The binder, an antibody Fv, covered a helix near the target's N-terminus, the neighboring face of a β-sheet and the loops around them. This surface combined hydrophobic side chains with several charged ones. The target was Late endosomal/lysosomal adaptor and MAPK and MTOR activator 5, from Mollusca.

Target sequence: MEKSLEKHLEETFKIPGVSGIICTDEQGLCLASKGVSNSNCSGSIASVAQQAEHLRKTSNSPSIYIESENGNLLIGRRENITMAIFKSD

Starting Fv: VH: QVQLQQSGPRLVRPSQTLSLTCAISGDSISGNFTAWSWIRQSPSRGLEWLGRTFLSSKWYNDYAVSVKSRITVNPDTSRNQFTLQLNSVTPEDTALYYCAREVFIVFNFVIDYWGQGTLVTVSS VL: QSALTQPASVSGSPGQSITISCTGTSSNMGRFGFVSWYQQHPDKAPKVLLYDDSKRPSGVSSRFSGSKSGNTASLTISGLQAEDQADYHCSSQGSNFTFVFGGGTKLTVL

The two are predicted to dock like this:
């Protein structure tokens, strides 16, 4: 795992309320995770981010917010990384 | 739309506490993935981020190292506002103070709204 | 003294393109050093022009564009207009999510 990515995940996980993080490459392979019992959804996370770009044709990747009764999920892309942030409520 | 309205004294004596208030309209201070911060501007140092408060399981704070020993940012949910307290001020704390909203957008926080600014002078 | 280095001033004529640089270190401007740019007219609060190095908020003209390479970010203003005369500030958010700012750049439109 790249040291800068590992450090960023550690700092993000310290944000209060963050219960989990999954980070994927462009193809949906899990690069790193914290606070989740498995990362089998990394392909779905990357696919959601990829499809969101098709819905909104901009120079920037959109941020995706998913609200559920069990918590909230933020998904975004930057360069060759997709990141999903799980926040319990 | 979000608006941030600042208030507070414009003159503070050295060694006293600088205290400013930021009232929020068009949003809730308790919003998900938001934070509320103070930034100041002076000719000698330019823009300087001071700290934030945000709600998760409880209210948490992050502060800039340069002021960490003297700063407190407090939320007031009943009035939908937040305050800055900066203790033991010196003339070097003279600046134009802004409150701001931050949003967390996956990889980072982004400052998207600023208050109007309050010039605070610290002098005898 | 500023954590990020910007030129103190730049100038350009209407219709030209200009670029303002913002340089930091690997600790505050590396891969996860997310850059924002702010425009500030006299006696006004700063207004965000760009965030995440190059993303434009709604309502910001496409004449404003941004990039980052290594530890240097750039704001480019194309089709320069008189209204662009202002101070421009860069900021970065390092791994601990605190913000640092450049010293600011005064743009003069001649």
């Amino acid at each position: 795992m790249e040291k800068s990515l590992e450090k960023h995940l550690e700092e993000t996980f310290k944000i209060p309320g963050v219960s989990g993080i999954i980070c994927t490459d462009e193809q949906g392979l899990c690069l790193a995770s914290k606070g989740v019992s498995n990362s089998n959804c990394s392909g779905s996370i990357a696919s959601v981010a990829q499809q969101a770009e098709h819905l909104r044709k901009t120079s920037n990747s959109p941020s995706i917010y998913i609200e559920s009764e069990n918590g909230n999920l933020l998904i975004g892309r930057r360069e060759n990384i997709t990141m999903a942030i799980f926040k319990s409520d | 739309q979000v608006q941030l309205q600042q208030s507070g004294p414009r003159l503070v004596r050295p060694s006293q506490t600088l205290s400013l208030t930021c009232a929020i309209s068009g949003d809730s201070i308790s919003g998900n993935f938001t934070a509320w911060s103070w930034i100041r501007q002076s000719p000698s140092r330019g823009l300087e981020w001071l700290g934030r408060t945000f709600l998760s399981s409880k209210w948490y704070n992050d502060y800039a190292v340069s002021v960490k020993s003297r700063i407190t940012v407090n939320p007031d949910t009943s009035r939908n506002q937040f305050t800055l307290q900066l203790n033991s001020v010196t003339p070097e704390d003279t600046a134009l103070y802004y409150c701001a909203r931050e949003v967390f957008i996956v990889f980072n926080f982004v400052i998207d709204y600023w208050g109007q600014g309050t010039l605070v002078t610290v002098s005898s | 003294q500023s954590a990020l280095t910007q030129p103190a001033s730049v100038s350009g004529s209407p219709g030209q393109s200009i670029t303002i640089s913002c340089t930091g270190t690997s600790s505050n401007m590396g891969r996860f050093g997310f850059v924002s740019w702010y425009q500030q007219h006299p006696d006004k609060a700063p207004k965000v022009l760009l965030y995440d190095d190059s993303k434009r908020p709604s309502g910001v003209s496409s004449r404003f564009s941004g990039s980052k390479s290594g530890n240097t970010a750039s704001l480019t203003i194309s089709g320069l207009q008189a209204e662009d005369q202002a101070d421009y500030h860069c900021s970065s958010q390092g791994s601990n999510f605190t913000f640092v700012f450049g010293g600011g750049t005064k743009l003069t439109v001649l």

All structures and binding changes were computed from modelled interfaces rather than measured. Residues are numbered sequentially along each chain, not by an antibody scheme. Each design was built from and compared with the template, the best design up to that point, which was initially the starting Fv.

## Design 1: light-chain F34 and F97

Light-chain F34->R in CDR-L1 was paired with light-chain F97->L in CDR-L3. F34 had rested against target H8 and R78, and F97 against target H8, E11, T12 and I15. The pair was predicted to diminish binding sharply, and no reliable pose emerged. Charge repulsion near target R78 or poorer coverage of the helix could have been responsible.

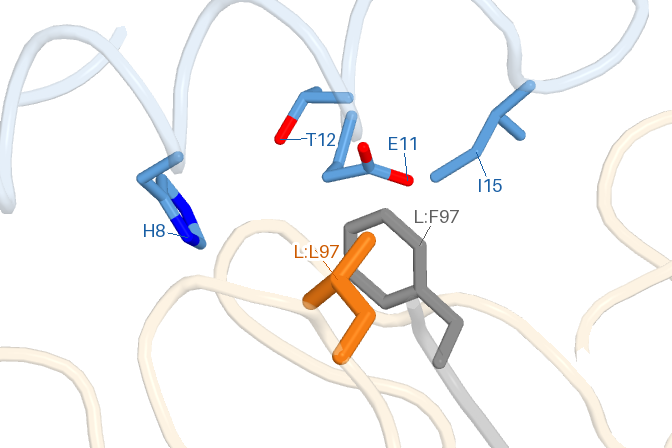
Light-chain F97->L, with the old side chain in gray, the new one in orange and target H8, E11, T12 and I15 in blue. Each close-up shows one of several predicted models, with close polar atoms joined by dashes; the discussion ignores those that don't recur across predictions.

## Design 2: light-chain F32

Light-chain F32->N replaced a CDR-L1 ring that lay against target S4, L5 and H8. The design scored far below the template and could not be placed with confidence. A small polar amide was probably a poor substitute for a broad nonpolar face on this part of the helix.

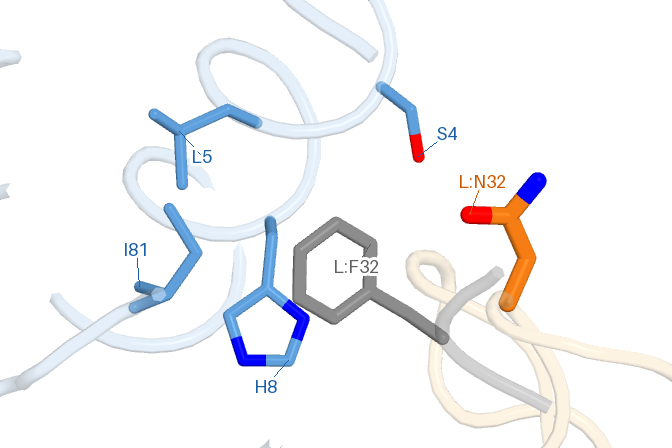
Light-chain F32->N beside target S4, L5, H8 and I81.

## Design 3: heavy-chain I105

Heavy-chain I105->Y enlarged a CDR-H3 residue that had only grazed target S63. The edit was computed to be unfavorable. Tyrosine found no stable contact, and heavy-chain N32 lost its hydrogen bonds to target Y65 and K87 while meeting P16. The bulky ring may have shifted the heavy chain without adding packing of its own.

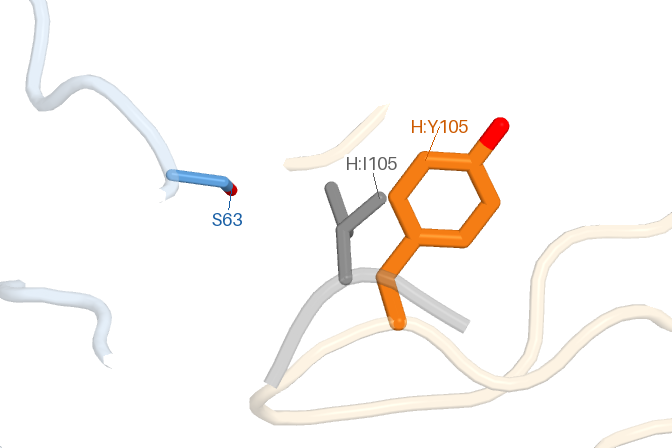
Heavy-chain I105->Y near target S63.

## Design 4: light-chain D53

Light-chain D53->Q neutralized a CDR-L2 residue that had formed a salt bridge with target R78. It was predicted to destabilize the complex severely, and the binding geometry was left uncertain. Loss of the charge pairing likely contributed.

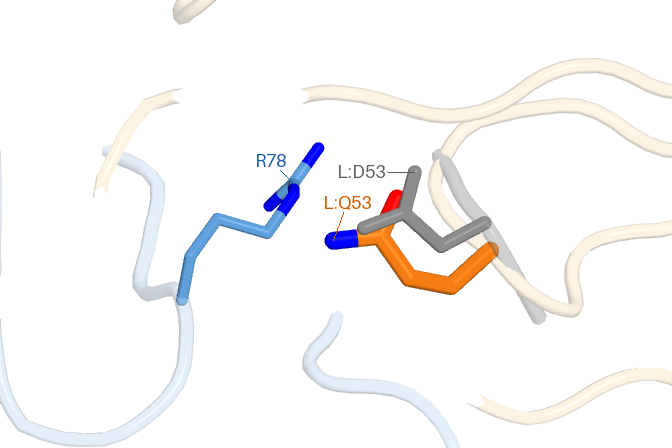
Light-chain D53->Q with target R78.

## Design 5: light-chain D53

Light-chain D53->R reversed the charge of the same partner of target R78. This design scored below the template. The new arginine lay against target R78, bringing like charges together, but also formed a salt bridge with target E79. That alternative pairing may explain why the penalty was milder than with glutamine.

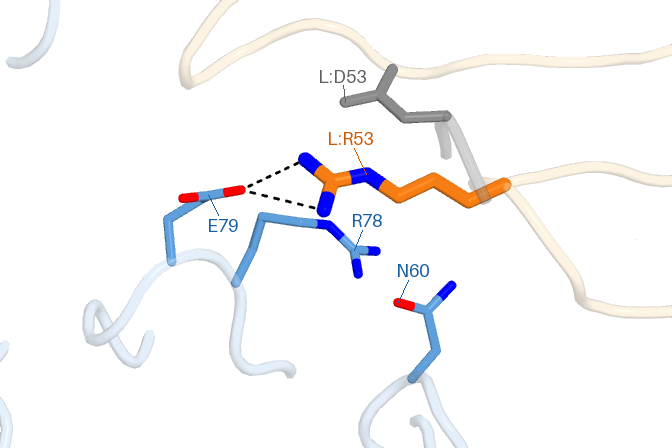
Light-chain D53->R among target N60, R78 and E79.

## Design 6: heavy-chain F107

Heavy-chain F107->V shortened a CDR-H3 residue that sat against target G76, R77, R78, I81 and M83 and made a backbone hydrogen bond to target H8. The edit was computed to be strongly unfavorable, with no dependable pose. Valine was probably too small to cover the same patch of sheet.

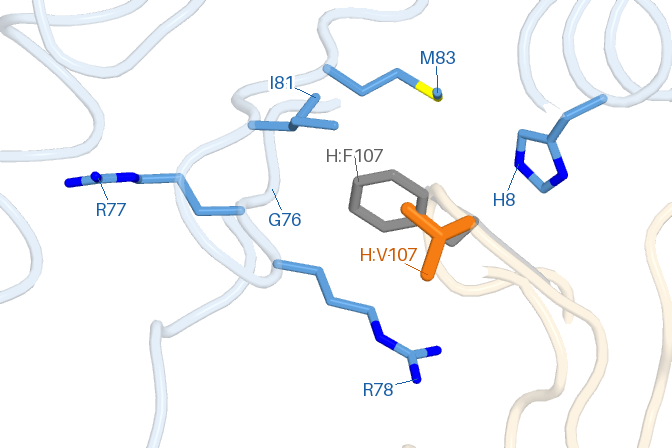
Heavy-chain F107->V with target H8, G76, R77, R78, I81 and M83.

## Design 7: heavy-chain F107 and light-chain F97

Heavy-chain F107->A was combined with light-chain F97->L. The former ring had covered the sheet around target I81 and M83, and the latter had touched target H8, E11, T12 and I15. Together the edits were predicted to diminish binding greatly. No convincing pose remained, plausibly because aromatic packing was lost, although neither edit was tested alone.

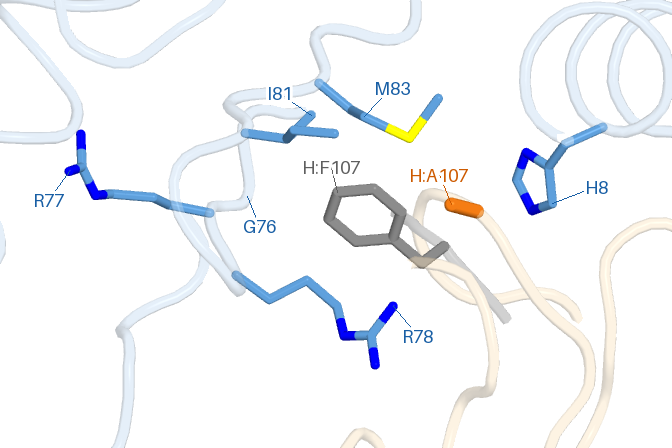
Heavy-chain F107->A beside target H8, G76, R77, R78, I81 and M83.

## Design 8: light-chain D53 and F97

Light-chain D53->N and F97->R changed, respectively, the salt-bridge partner of target R78 and the ring on target H8, E11, T12 and I15. The combination was predicted to destabilize the complex. Asparagine made no persistent contact, and arginine retained only target I15. Either loss could have mattered, but the contacts did not explain why this pair cost less than light-chain D53->Q alone.

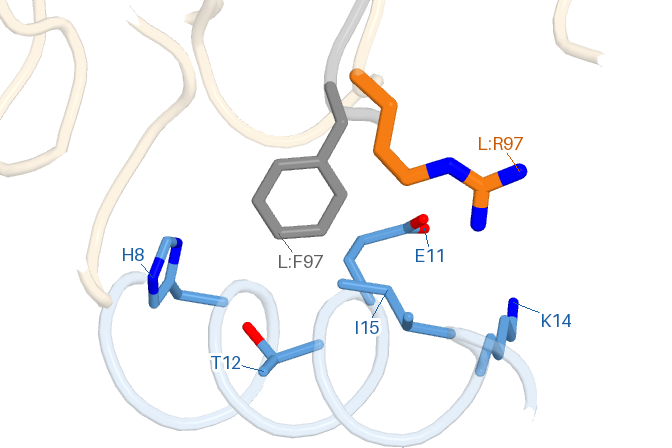
Light-chain F97->R with target H8, E11, T12, K14 and I15.

## Design 9: heavy-chain F107

Heavy-chain F107->Y added a hydroxyl to the ring seated on target G76, R77, R78, I81 and M83. The design scored far below the template, and its pose was unreliable. The site may have had no room for the extra oxygen, or no hydrogen-bond partner to offset its burial.

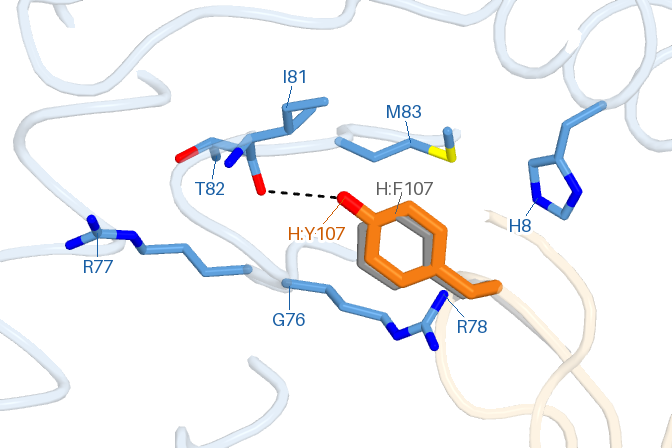
Heavy-chain F107->Y among target H8, G76, R77, R78, I81, T82 and M83.

## Design 10: light-chain R31

Light-chain R31->G removed a CDR-L1 side chain that had formed salt bridges with target E2 and E79. The edit was predicted to diminish binding. Glycine only brushed target R78, and heavy-chain F107 lost contact with target I81. The two acidic loop residues probably favored a long, positively charged partner.

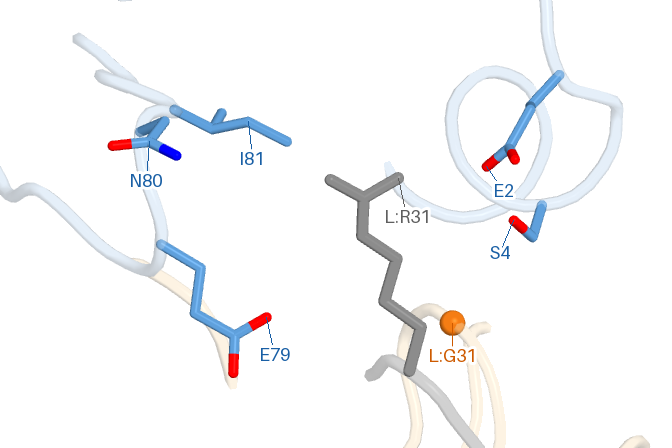
Light-chain R31->G near target E2, S4, E79, N80 and I81.

## Design 11: heavy-chain F104 and light-chain D53

Heavy-chain F104->L in CDR-H3 accompanied light-chain D53->R. F104 had contacted target I15, L74 and I85, while D53 had paired with target R78. These edits were computed to be highly unfavorable and gave no trustworthy pose. Because D53->R alone had cost less, the leucine probably added to the penalty by filling the hydrophobic patch less completely.

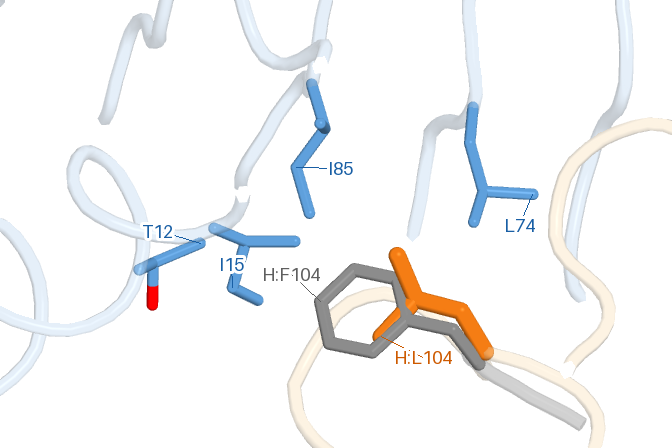
Heavy-chain F104->L with target T12, I15, L74 and I85.

## Design 12: heavy-chain Y60

Heavy-chain Y60->I replaced a CDR-H2 ring that leaned on target P16. The design scored about level with the template, and the edit was not kept. Isoleucine touched target K14 instead, while heavy-chain N32 traded hydrogen bonds to target Y65 and K87 for contacts with P16 and G17. The gains and losses appeared to cancel.

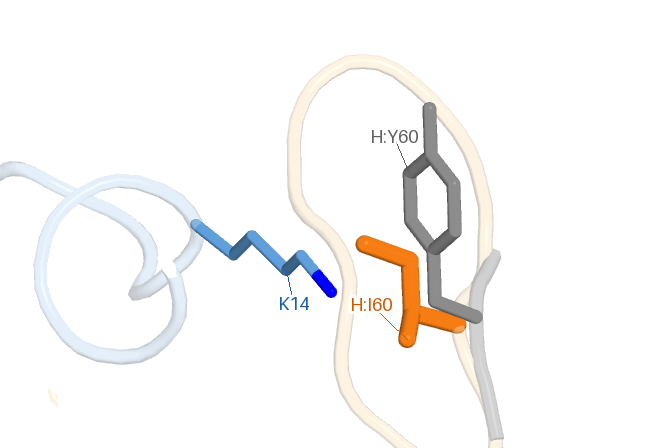
Heavy-chain Y60->I near target K14, with the old binder superimposed on the new pose.

## Design 13: light-chain S95

Light-chain S95->W placed a large ring in CDR-L3, where serine had touched target K7 and E11. It was predicted to destabilize the complex. Tryptophan reached target S4, K7 and H8 and made a backbone hydrogen bond to H8, but heavy-chain N32 lost its hydrogen bonds and heavy-chain F33 left target L74. Added bulk at the helix may have disturbed the fit on the sheet.

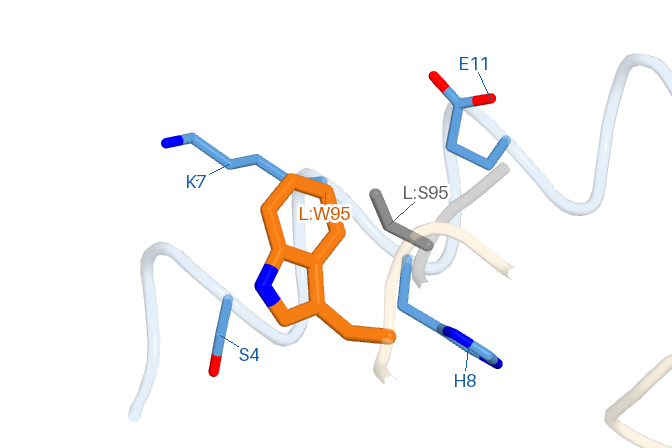
Light-chain S95->W beside target S4, K7, H8 and E11.

## Design 14: heavy-chain F107

Heavy-chain F107->R substituted a long, charged side chain for the ring on target G76, R77, R78, I81 and M83. The edit was predicted to diminish binding steeply, leaving no well-defined pose. Repulsion from target R78 was possible, but the similar results with valine and tyrosine suggested a broader need for phenylalanine's shape and nonpolar character.

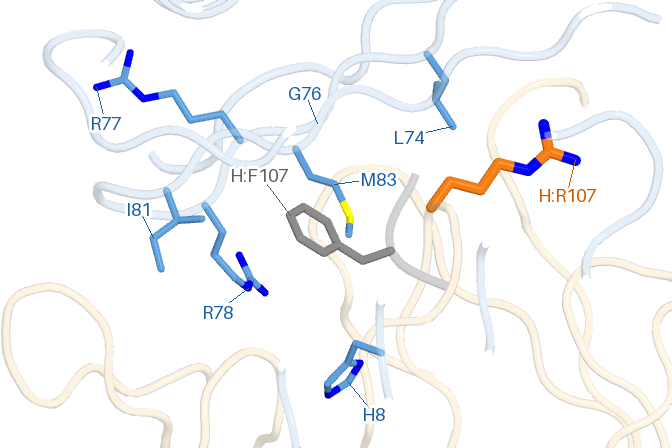
Heavy-chain F107->R with target H8, L74, G76, R77, R78, I81 and M83.

## Design 15: heavy-chain I105 and light-chain F34

Heavy-chain I105->L was paired with light-chain F34->P. I105 had skimmed target S63, and F34 had contacted target H8 and R78. The pair was predicted to boost binding, and this design became the template.

Leucine still made only marginal contact with target S63, and proline kept only target R78. Elsewhere, heavy-chain V106 gained target I85 and light-chain F32 gained target K3, although some heavy-chain hydrogen bonds were lost. The benefit may have come from resettled loops, but this comparison could not assign it to either edit.

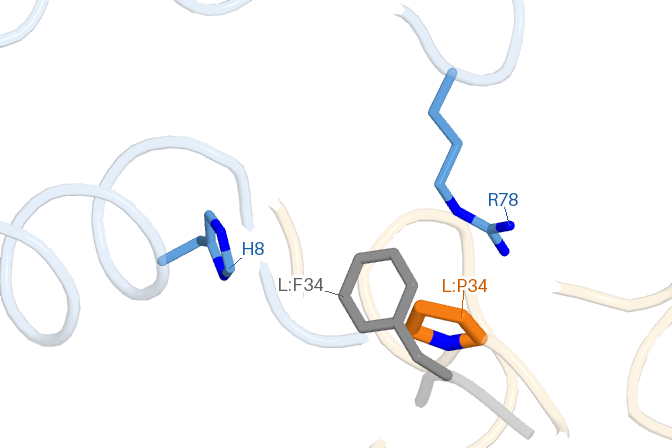
Light-chain F34->P beside target H8 and R78.

## Design 16: heavy-chain F54

Heavy-chain F54->L reduced the size of a CDR-H2 residue lying on target P16. The edit was computed to be favorable and was carried into the template. Leucine kept that contact, while hydrogen bonds returned between heavy-chain N32 and target Y65 and between heavy-chain S56 and the backbone of target G17. The smaller side chain may have let neighboring residues settle closer.

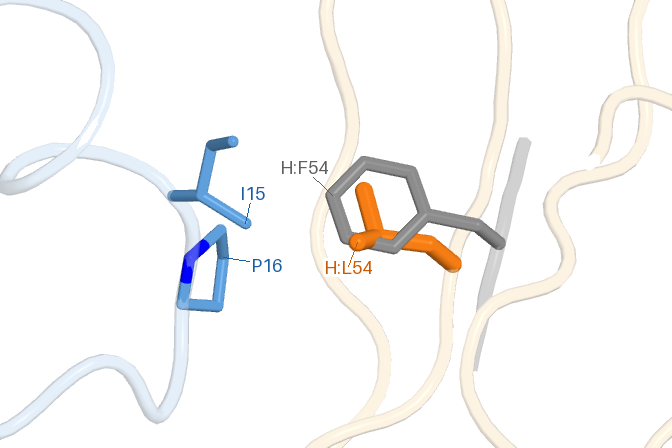
Heavy-chain F54->L with target I15 and P16.

## Design 17: light-chain P34

Light-chain P34->F restored the starting residue where proline had touched target R78. It was predicted to stabilize the complex and was retained. Phenylalanine also lay against R78, and the heavy chain exchanged some hydrogen bonds for new ones, from N32 to target E67, S56 to target K87 and the F104 backbone to target Y65. The ring probably supported the arginine better than proline had, which hinted that the gain in design 15 came from heavy-chain I105->L.

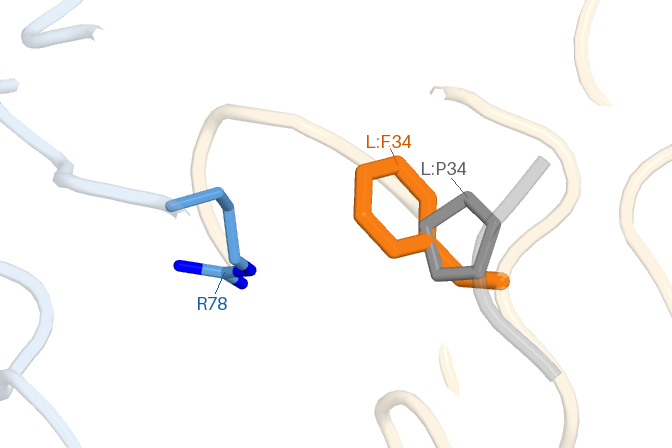
Light-chain P34->F with target R78.

## Overall result and interface preferences

Design 17 was the best overall and scored far above the starting Fv, from which it differed only by heavy-chain F54->L and I105->L.

Final Fv: VH: QVQLQQSGPRLVRPSQTLSLTCAISGDSISGNFTAWSWIRQSPSRGLEWLGRTLLSSKWYNDYAVSVKSRITVNPDTSRNQFTLQLNSVTPEDTALYYCAREVFLVFNFVIDYWGQGTLVTVSS VL: QSALTQPASVSGSPGQSITISCTGTSSNMGRFGFVSWYQQHPDKAPKVLLYDDSKRPSGVSSRFSGSKSGNTASLTISGLQAEDQADYHCSSQGSNFTFVFGGGTKLTVL

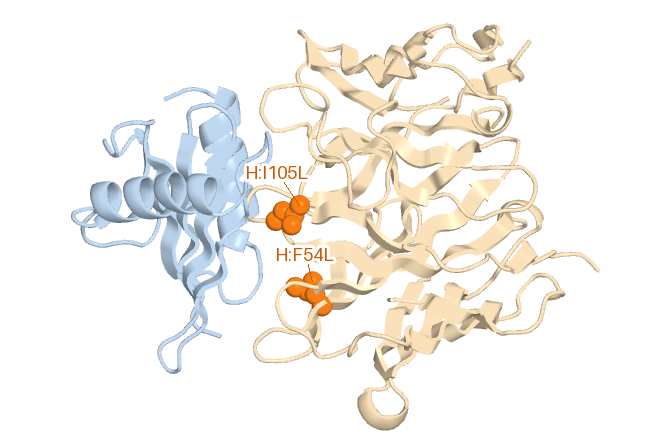
The whole final complex, with the target in pale blue, the binder in pale orange and the side chains that differ from the start as orange spheres.

In this confidently predicted complex, target R78 formed hydrogen bonds with heavy-chain N108 and the backbone of heavy-chain L105. Its salt bridge had passed from light-chain D53 to D52.

The predictions favored a hydrophobic core, with heavy-chain F104, V106 and F107 on the target's sheet and light-chain F32 and F97 on its helix. Single edits supported phenylalanine most clearly at heavy-chain 107 and light-chain 32. Evidence for heavy-chain F104 and light-chain F97 came from paired edits, and that for heavy-chain V106 from contacts alone.

Around this core, the predictions favored an acidic CDR-L2 and light-chain F34 beside target R78, and light-chain R31 near target E2. Leucine was preferred at heavy-chain 54 and probably at 105, while heavy-chain 60 tolerated isoleucine. They disfavored smaller or more polar replacements for the core phenylalanines, loss of the original charges at light-chain 31 and 53, and bulky rings at heavy-chain 105 or light-chain 95.